How does an antibody grip a surface made of β-strands and their connecting loops? This site on AidA, from Archangiaceae, mixes greasy side chains with polar groups and exposed backbone, so a binder must cover the former without leaving the latter short of hydrogen bonds. All structures and binding effects here come from computation, not measurement.

Target sequence: MADTEQLIDILVVIDAESVMAQFGSVQPPPTMQKPTSIGKNSNLVYMFVKYDEVVKGDASSNLNVSVHPNNVIRWRGTSLTLNTQYSVMLYACDIAQGQNLISQPTPITPSVTVQVPTLSGNTVTGTTAQNFQDFYFQSVGEGAGSVSYTFSFVITDNSGTPLGYFKWDPSLIIS

Starting antibody Fv: VH: QVQLQESGPGLVKPSETLSLTCAVSGHSNILLRVWGWIRQPPGRGLEWIGSIFLGASQNTNPSLKSRATISVDTSKNQFSLKLNSVTAADTAVYYCARGHDDGYGFEYWGQGTLVTVSS VL: DIQLTQSPSFLSASVGDRVTIICRASQGIHSYLAWYQQKPGKAPKLLIYAASSLQSGVPSRFSGSGSGTEFTLTISSLQPEDFATYYCQQVLHLPYTFGQGTKVEIK

The predicted pose of the binder on its target:
């Protein structure tokens, strides 16, 4: 395999406002164990990797990523609109097809430092470090083939109250 | 300061269920960390049993053939191991542990408790 | 399952010696390796995580290096309190696995 030591970071961007508008009142109400499927809605979930890691489906809900055996794959989720009204958290991943080709995704909660701007009037004059605990799912490629999986996410308000549970069904090709 | 303490019976009969509880102190949100069980047969090496996150998401060692179940009790700030259908091969010191925040192993460990499987 | 093999399994050294322990993985694990120290009757203590990062509170005489399939734990100047068994652990591929251990004794 050409590169078995690569780390593949998948950013999942969720338009939480549109998900809530379209699916927030679905009956019966979802639970963590029975989330609402949002289907193949490319305008609700956007998946990104580095340009040279795209096979097809860039910025869509079914991104095919260039992955090889022993590559580490990490998924983190965020809201499209800055989490100012809603927060989004990936909470479960189920492998539907290709269970032996990828390890079961495992949640990781790293401590991260980000730099936020320091302002004087309207001018950025420097940065200040902020520490927070991030969250992602990690897996590793085990063999070549096609993997179908389901990711579930929760949308909460800013107090952390769950407002709904949702899922979509992306895929991977490991070569 | 995070501290972990295992508790449970030290002697379990073959074919019965081994049940252990890990009490966690100095931690306010047990659901946001990875918690694990590791065992060590007397005079032998270490074996990872399993880990749990978010109170329900868990991975267990396939060598235990689905006999291991890990659970969390947030009201008591505890997590537990059940290991069904034990044999003498399950005799070991059992450790509970908290995963390192960056996912690189286990940062805090309990003292360990010896569980002997014998008739 | 990823097999981790430690070399040597046993070593005898004097206070002040430089001690080197090698952990070899049966396939690549990037830097997903931890090192532990275990004294008799005690739980393992994390020394090194992410192959080379020193855990808080661990003396600077301990260091780790390596990536992929070969990793090294070094004690730059062995102290009397360093008598222990040392284990490596990989935390990339499920199930997580440990090396067989290296017992360090003083001459």
């Amino acid at each position: 395999m050409a590169d078995t030591e690569q780390l593949i970071d998948i950013l999942v961007v969720i338009d939480a406002e549109s998900v809530m508008a379209q699916f927030g009142s679905v009956q019966p109400p979802p639970t963590m164990q029975k989330p609402t499927s949002i289907g193949k809605n490319s305008n609700l979930v956007y998946m990104f990797v580095k340009y040279d890691e795209v096979v097809k489906g860039d910025a869509s809900s079914n991104l095919n990523v260039s992955v090889h055996p022993n590559n580490v794959i990490r998924w983190r989720g965020t809201s499209l609109t800055l989490n100012t009204q809603y927060s989004v958290m990936l909470y479960a991943c189920d492998i539907a097809q290709g269970q032996n080709l990828i390890s079961q995704p495992t949640p990781i909660t790293p401590s991260v430092t980000v730099q936020v701007p320091t302002l004087s009037g309207n001018t950025v004059t420097g940065t200040t470090a902020q520490n927070f605990q991030d969250f992602y799912f990690q897996s590793v490629g085990e063999g070549a083939g096609s993997v179908s999986y389901t990711f579930s996410f929760v949308i909460t308000d800013n107090s952390g109250t769950p407002l709904g549970y949702f899922k979509w069904d992306p895929s991977l090709i490991i070569s | 300061q995070v501290q972990l303490q295992e508790s449970g019976p030290g002697l379990v009969k073959p074919s019965e269920t081994l049940s252990l509880t890990c009490a966690v102190s100095g931690h306010s949100n047990i659901l946001l960390r990875v918690w694990g069980w590791i065992r060590q047969p007397p005079g032998r090496g270490l074996e990872w049993i399993g880990s749990i996150f978010l109170g329900a998401s868990q991975n267990t060692n396939p060598s235990l053939k689905s006999r291991a179940t890990i659970s969390v009790d947030t009201s008591k700030n505890q997590f537990s191991l059940k290991l069904n259908s034990v044999t003498a091969a399950d005799t070991a010191v059992y450790y509970c542990a908290r995963g390192h925040d960056d996912g690189y192993g286990f940062e805090y460990w309990g003292q360990g408790t010896l569980v002997t499987v014998s008739s | 399952d990823i097999q981790l093999t430690q070399s040597p399994s046993f070593l005898s050294a004097s206070v002040g010696d430089r001690v080197t322990i090698i952990c070899r993985a049966s396939q690549g694990i990037h830097s997903y390796l931890a090192w532990y120290q275990q004294k008799p009757g005690k739980a393992p203590k994390l020394l090194i995580y992410a192959a080379s990062s020193l855990q808080s509170g661990v003396p600077s005489r301990f260091s780790g290096s390596g990536s992929g399939t070969e990793f090294t734990l070094t004690i730059s100047s062995l102290q009397p309190e360093d008598f222990a068994t040392y284990y490596c652990q990989q935390v990339l591929h499920l199930p997580y696995t440990f090396g067989q251990g290296t017992k360090v004794e003083i001459k």

Binder residues are marked HC (heavy chain) or LC (light chain); unmarked residues belong to AidA. Numbering is sequential along each chain. The parent sequence is the best design so far.

## Trial 1

Would the antibody bind better or worse after HC Leu32→Met and Asp102→Tyr with LC Tyr32→Leu and Leu92→Ile?

Prediction: Far worse, with no reliable pose. In the parent, LC Tyr32 hydrogen-bonds to Gln138 and joins LC Leu92 against Val72. Leucine lacks the ring's reach, which may matter, but four simultaneous mutations obscure the cause.

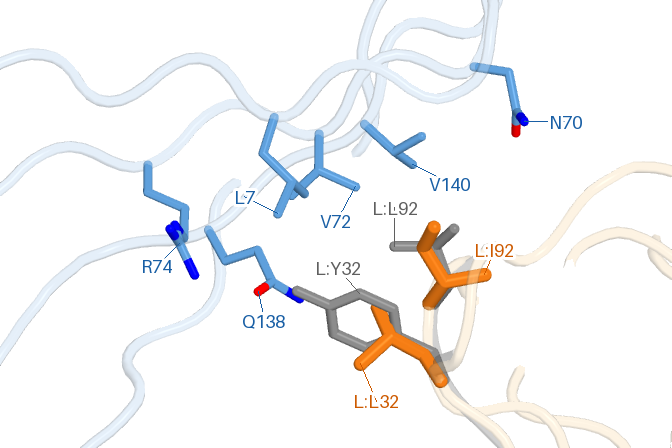
LC Leu92→Ile and Tyr32→Leu, overlaid on the parent pose near Val72, Gln138 and Val140, with old side chains gray, new ones orange and target residues blue. Dashes in these pictures mark polar contacts in a single prediction; the discussion ignores those that don't recur across predictions.

## Trial 2

Should we consider LC Gly28→Gln, His30→Asn, Leu92→Phe and Leu94→Asp a downgrade?

Prediction: Yes, a large one. LC Gly28 and His30 both hydrogen-bond to Asn70 in the parent, while LC Leu92 covers Val72 and Val140. Reshaping them together may spoil that fit, though the variant's placement is too uncertain to tell.

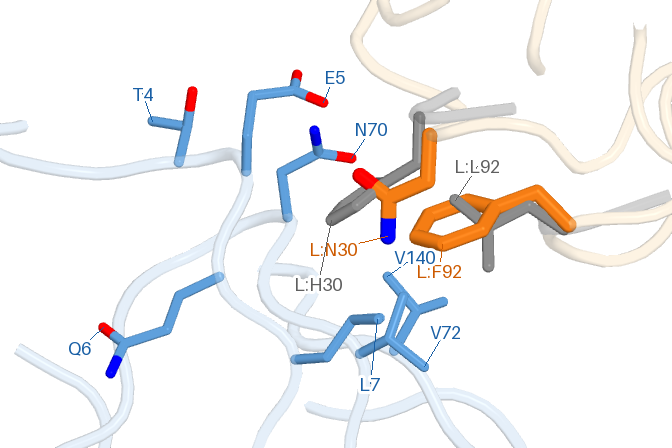
LC His30→Asn and Leu92→Phe, overlaid on the parent pose near Glu5, Asn70 and Val140.

## Trial 3

How is binding affected by HC Phe53→Trp, Asp101→Lys and Asp102→Leu?

Prediction: Very negatively, and the pose is unresolved. HC Phe53 rests on Pro107, Thr109 and Phe135, whereas the aspartates only graze the target. Both the larger ring and the shift toward positive charge in CDR-H3 are suspects.

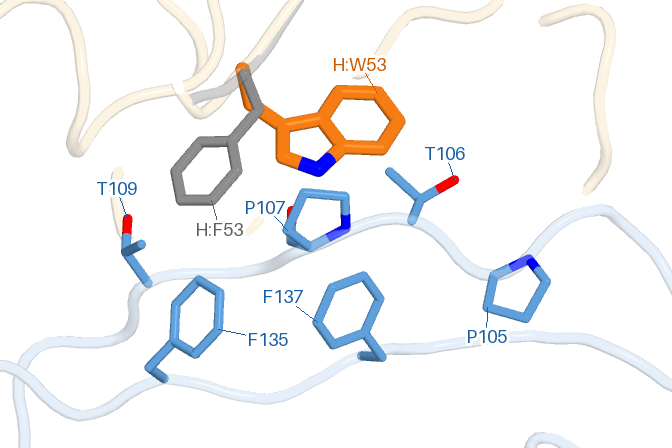
HC Phe53→Trp, overlaid on the parent pose near Pro107, Thr109 and Phe135.

## Trial 4

Would binding be better or worse after HC Leu32→Gln, Asn59→Lys and Asp102→Glu with LC His30→Arg?

Prediction: Much worse, with no dependable pose. HC Asn59 hydrogen-bonds to Thr106 in the parent, and LC His30 to the Asn70 backbone. Long, positively charged replacements may fit these places poorly.

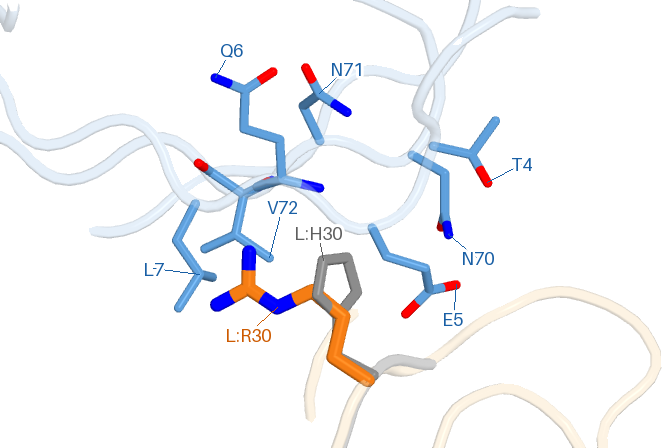
LC His30→Arg, overlaid on the parent pose near Glu5, Asn70 and Val72.

## Trial 5

Is HC Gly99→Gln a step down from the parent?

Prediction: No, an upgrade. The glycine in CDR-H3 makes no lasting contact, but glutamine reaches the Pro107 backbone. Proline's backbone can only accept hydrogen bonds, so an amide donor suits it and plausibly explains the gain. HC Ser57 also bonds to the Tyr91 backbone, while the LC loses some packing on Val72. This becomes the parent.

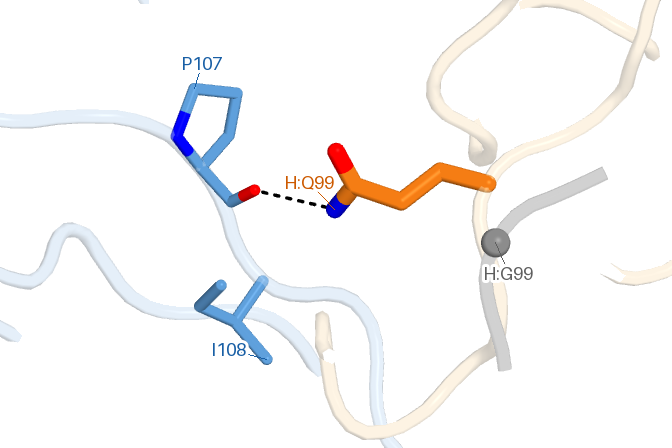
HC Gly99→Gln beside Pro107 and Ile108.

## Trial 6

What happens to binding with HC Ala56→Gly, Asn59→Tyr, Gln99→Asp and Asp102→Glu?

Prediction: It weakens greatly, and no clear pose emerges. A charged aspartate cannot donate the hydrogen bond that HC Gln99 gives Pro107, and glycine lacks the methyl that HC Ala56 sets against Met32. Either loss could contribute.

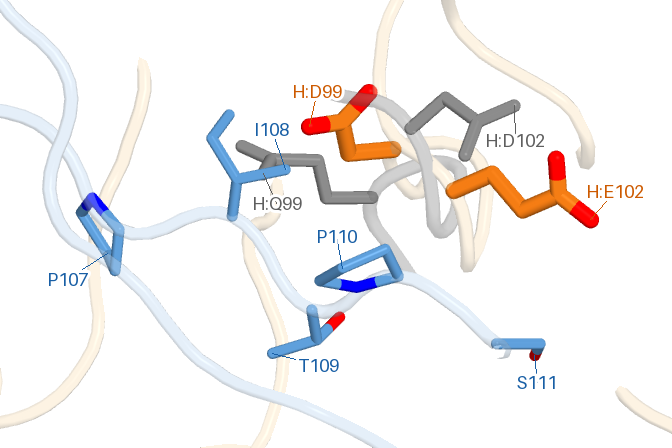
HC Asp102→Glu and Gln99→Asp near Pro107, Ile108 and Pro110.

## Trial 7

Would binding improve or worsen after HC Leu54→Thr and Asp101→Leu with LC Leu92→Asn and Tyr96→Arg?

Prediction: It worsens sharply, leaving the pose uncertain. The parent's HC Leu54 covers Tyr91, LC Leu92 covers Val140, and HC Asp101 hydrogen-bonds to Ser111. Swapping greasy for polar and polar for greasy probably mismatches these partners.

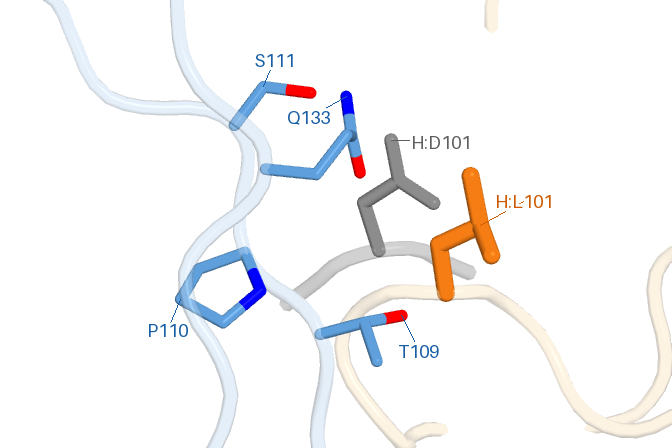
HC Asp101→Leu near Thr109, Pro110 and Ser111.

## Trial 8

We would like to know whether HC Ala56→Asp and Asn59→Gln with LC Tyr32→Phe amount to a downgrade.

Prediction: No, a large upgrade. HC position 56 exchanges packing on Met32 for a hydrogen bond to Gln33, while HC Gln59 only brushes Gln104. Without its hydroxyl, the LC ring trades its bond to Gln138 for packing on Val140, a natural hydrophobic partner. Elsewhere, HC Tyr104 gains two hydrogen bonds to Thr106, and HC Leu54 reaches Met89. We cannot apportion the credit, and all three mutations carry forward.

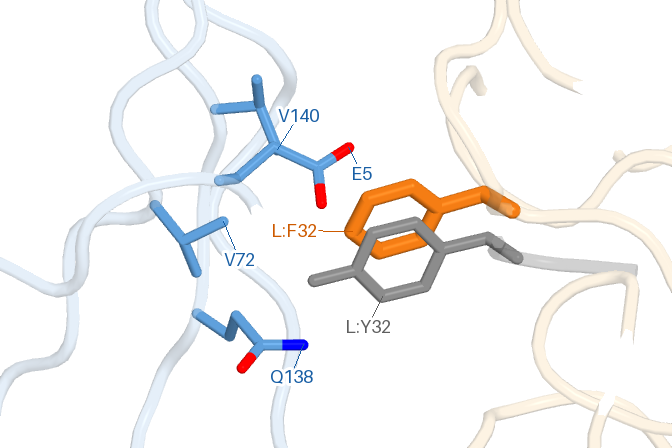
LC Tyr32→Phe near Val72, Gln138 and Val140.

## Trial 9

How is binding affected by HC Asp102→Phe?

Prediction: Negatively. The aspartate scarcely meets Ile108 and Pro110, whereas phenylalanine settles onto Pro110. Rings often pair well with proline, but here HC Tyr104 loses both bonds to Thr106, and HC Leu54 leaves Met32. The new contact may come at the cost of the surrounding fit.

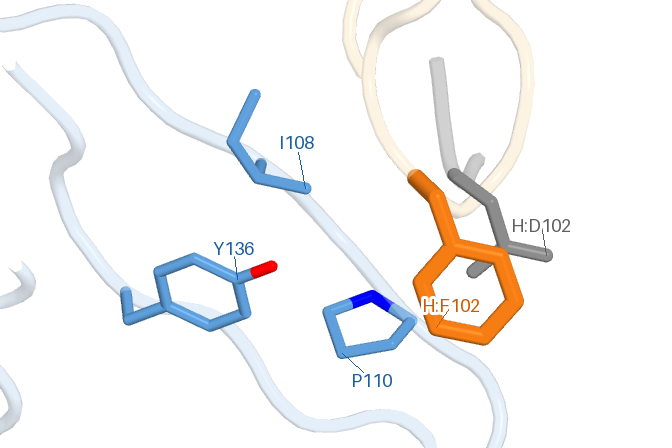
HC Asp102→Phe near Ile108, Pro110 and Tyr136.

## Trial 10

Would the antibody bind better or worse after HC Leu32→Phe, Asp102→Gly and Tyr104→Asn with LC His30→Arg?

Prediction: Far worse, without a trustworthy pose. Besides bonding to Thr106, HC Tyr104 lies across Pro107, Ile108 and Gln138. Asparagine is too small to do all that, making it a likely culprit, though not an isolated one.

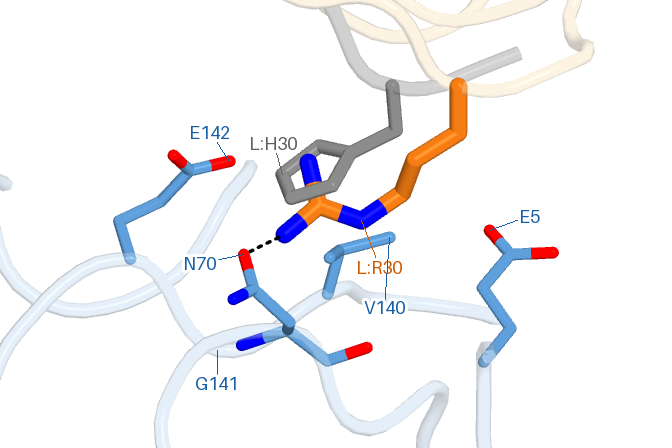
LC His30→Arg near Glu5, Asn70 and Val140.

## Trial 11

Should HC Asp56→Asn, Ser57→Lys and Asp101→Glu with LC Leu92→Val count as a downgrade?

Prediction: Yes. HC Asn56 keeps the bond to Gln33, and HC Glu101 bonds to Thr109 through its backbone. HC Lys57 gives up Tyr91 for a salt bridge with Asp94. The shorter LC Val92 hardly reaches Ser103 and Val140, and HC Tyr104 loses Ile108 and its bonds to Thr106. The new polar contacts apparently fail to cover these losses.

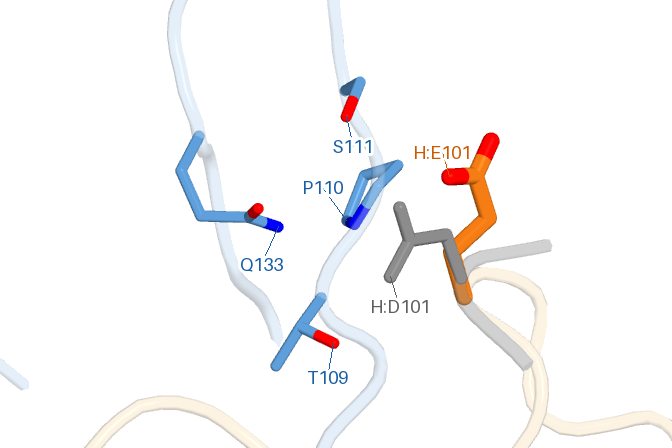
HC Asp101→Glu near Thr109, Pro110 and Gln133.

## Trial 12

What does HC Phe53→Trp alone do to binding?

Prediction: Very little, so the parent stays. Tryptophan keeps Pro107 and Phe135, loses Phe137, and hydrogen-bonds to the Tyr91 backbone. HC Tyr104 again loses its bonds to Thr106, perhaps offset by new ones from HC Asp101. This tolerance points toward the aspartate mutations in trial 3, although that parent was different.

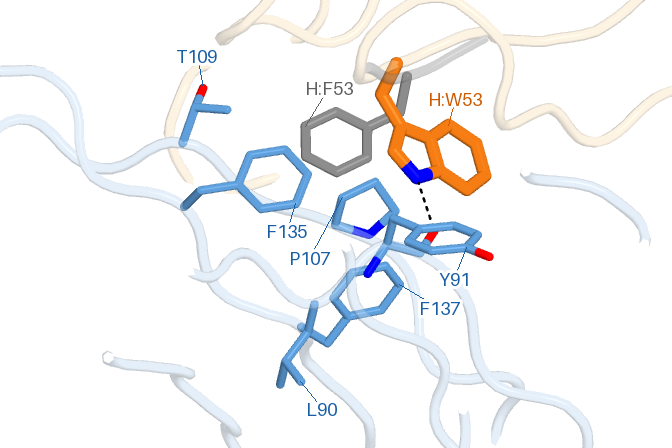
HC Phe53→Trp among Tyr91, Pro107, Phe135 and Phe137.

## Trial 13

Would binding be better or worse after HC Ser57→Trp and Asp101→Lys with LC His93→Phe?

Prediction: Much worse, with no settled pose. In the parent, HC Ser57 bonds to the Tyr91 backbone, HC Asp101 bonds to Thr109, and LC His93 lies against Glu142. Added bulk and reversed charge may disrupt these polar contacts.

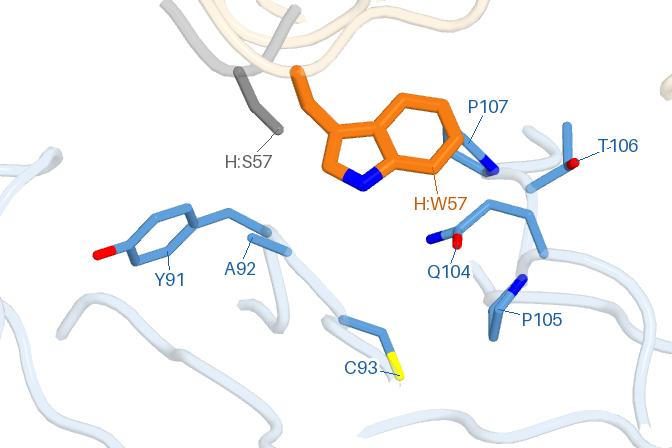
HC Ser57→Trp near Tyr91, Ala92 and Pro107.

## Trial 14

Is the variant with HC Leu32→Tyr, Ser57→Pro and Asp101→Gly plus LC His30→Phe a downgrade?

Prediction: Yes, a severe one, and its pose is unclear. Glycine removes the HC side chain that meets Thr109, while phenylalanine puts a nonpolar LC ring beside Glu5 and Asn70. Either might cost binding, but the contacts cannot decide.

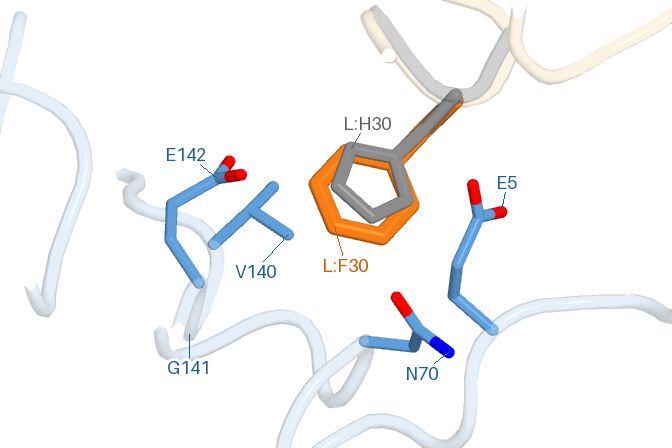
LC His30→Phe, overlaid on the parent pose near Glu5, Asn70 and Val140.

## Trial 15

How is binding affected by HC Asp56→Leu, Gln59→Lys and Gln99→Asp with LC Tyr96→Trp?

Prediction: Very negatively, with no convincing pose. Leucine cannot keep the side-chain bond from HC Asp56 to Gln33. As in trial 6, HC Asp99 removes the donor to Pro107, a recurrence that suggests the donor matters.

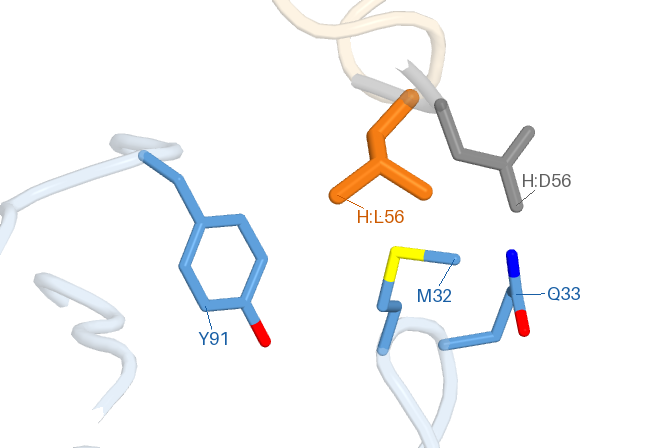
HC Asp56→Leu near Met32, Gln33 and Tyr91.

## Trial 16

Would the antibody bind better or worse after HC Leu32→Phe and Ser57→Pro with LC Leu94→Ile and Tyr96→Trp?

Prediction: Better, and all four enter the parent. HC position 32 goes from skimming Thr109 and Gln133 to packing on Met89. HC Pro57 surrenders the Tyr91 backbone bond, but HC Gln58 takes it over and HC Asp56 packs on Tyr91; perhaps proline stiffens CDR-H2 in a useful shape. LC Ile94 still meets Gln104, and LC Trp96 still only grazes Thr106. Three of these mutations appeared in earlier losing sets, so context matters.

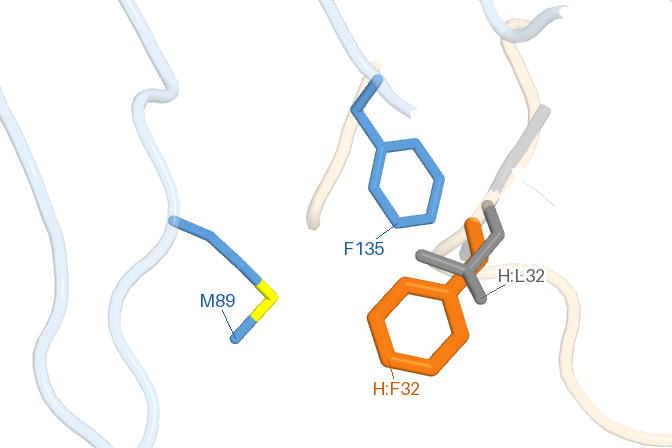
HC Leu32→Phe beside Met89 and Phe135.

## Trial 17

Should we consider HC Phe32→Gln a downgrade?

Prediction: No, essentially a lateral move, and the parent stays. Glutamine leaves Met89 and only skims Thr109 and Gln133, while HC Asp101 loses its bond to Gln133. The phenylalanine therefore seems unlikely to explain the previous gain by itself.

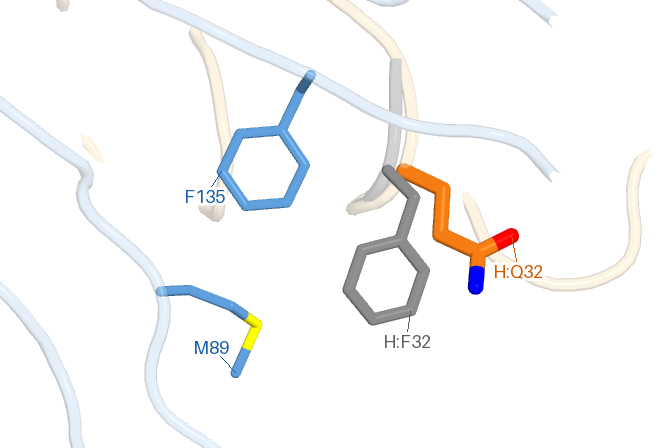
HC Phe32→Gln beside Met89 and Phe135.

## What AidA asks of a binder

The best design comes from trial 16. It has a confidently modelled interface and is predicted to bind far better than the start.

Final sequence: VH: QVQLQESGPGLVKPSETLSLTCAVSGHSNILFRVWGWIRQPPGRGLEWIGSIFLGDPQQTNPSLKSRATISVDTSKNQFSLKLNSVTAADTAVYYCARQHDDGYGFEYWGQGTLVTVSS VL: DIQLTQSPSFLSASVGDRVTIICRASQGIHSFLAWYQQKPGKAPKLLIYAASSLQSGVPSRFSGSGSGTEFTLTISSLQPEDFATYYCQQVLHIPWTFGQGTKVEIK

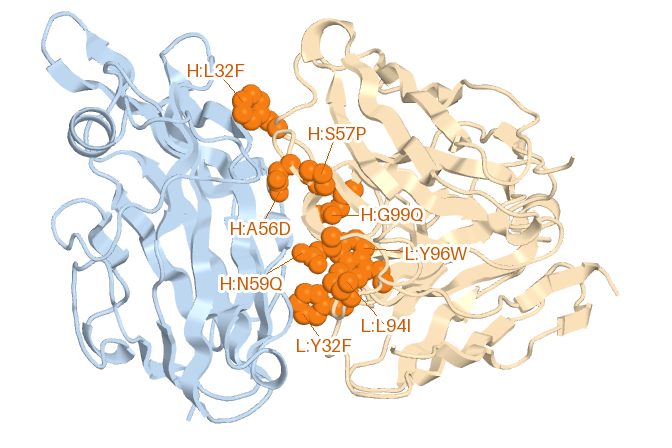
The final complex, with AidA pale blue, the binder pale orange and side chains changed from the start as orange spheres.

The predictions favor surrounding the strand from Thr106 to Ile108: a donor such as HC Gln99 for the Pro107 backbone, HC Tyr104 along Thr106 and Ile108, and an aromatic ring at HC 53 over Pro107 and Phe135. Only the glutamine's benefit is shown in isolation. Around this core, the favored design sets hydrophobic HC Leu54 against Met89 and Tyr91, and LC Phe32 and Leu92 against Val140. Polar HC Gln58 serves the Tyr91 backbone, and HC Arg33 and Asp101 serve Gln133. HC Asp56 and Pro57 belong to improving combinations, while HC 32 accepts either a ring or an amide.

The predictions disfavor phenylalanine at HC 102. With less certainty, since these mutations come only in groups, they also argue against aspartate at HC 99, shrinking HC Tyr104, and replacing HC Asp101, LC His30 or LC Leu92.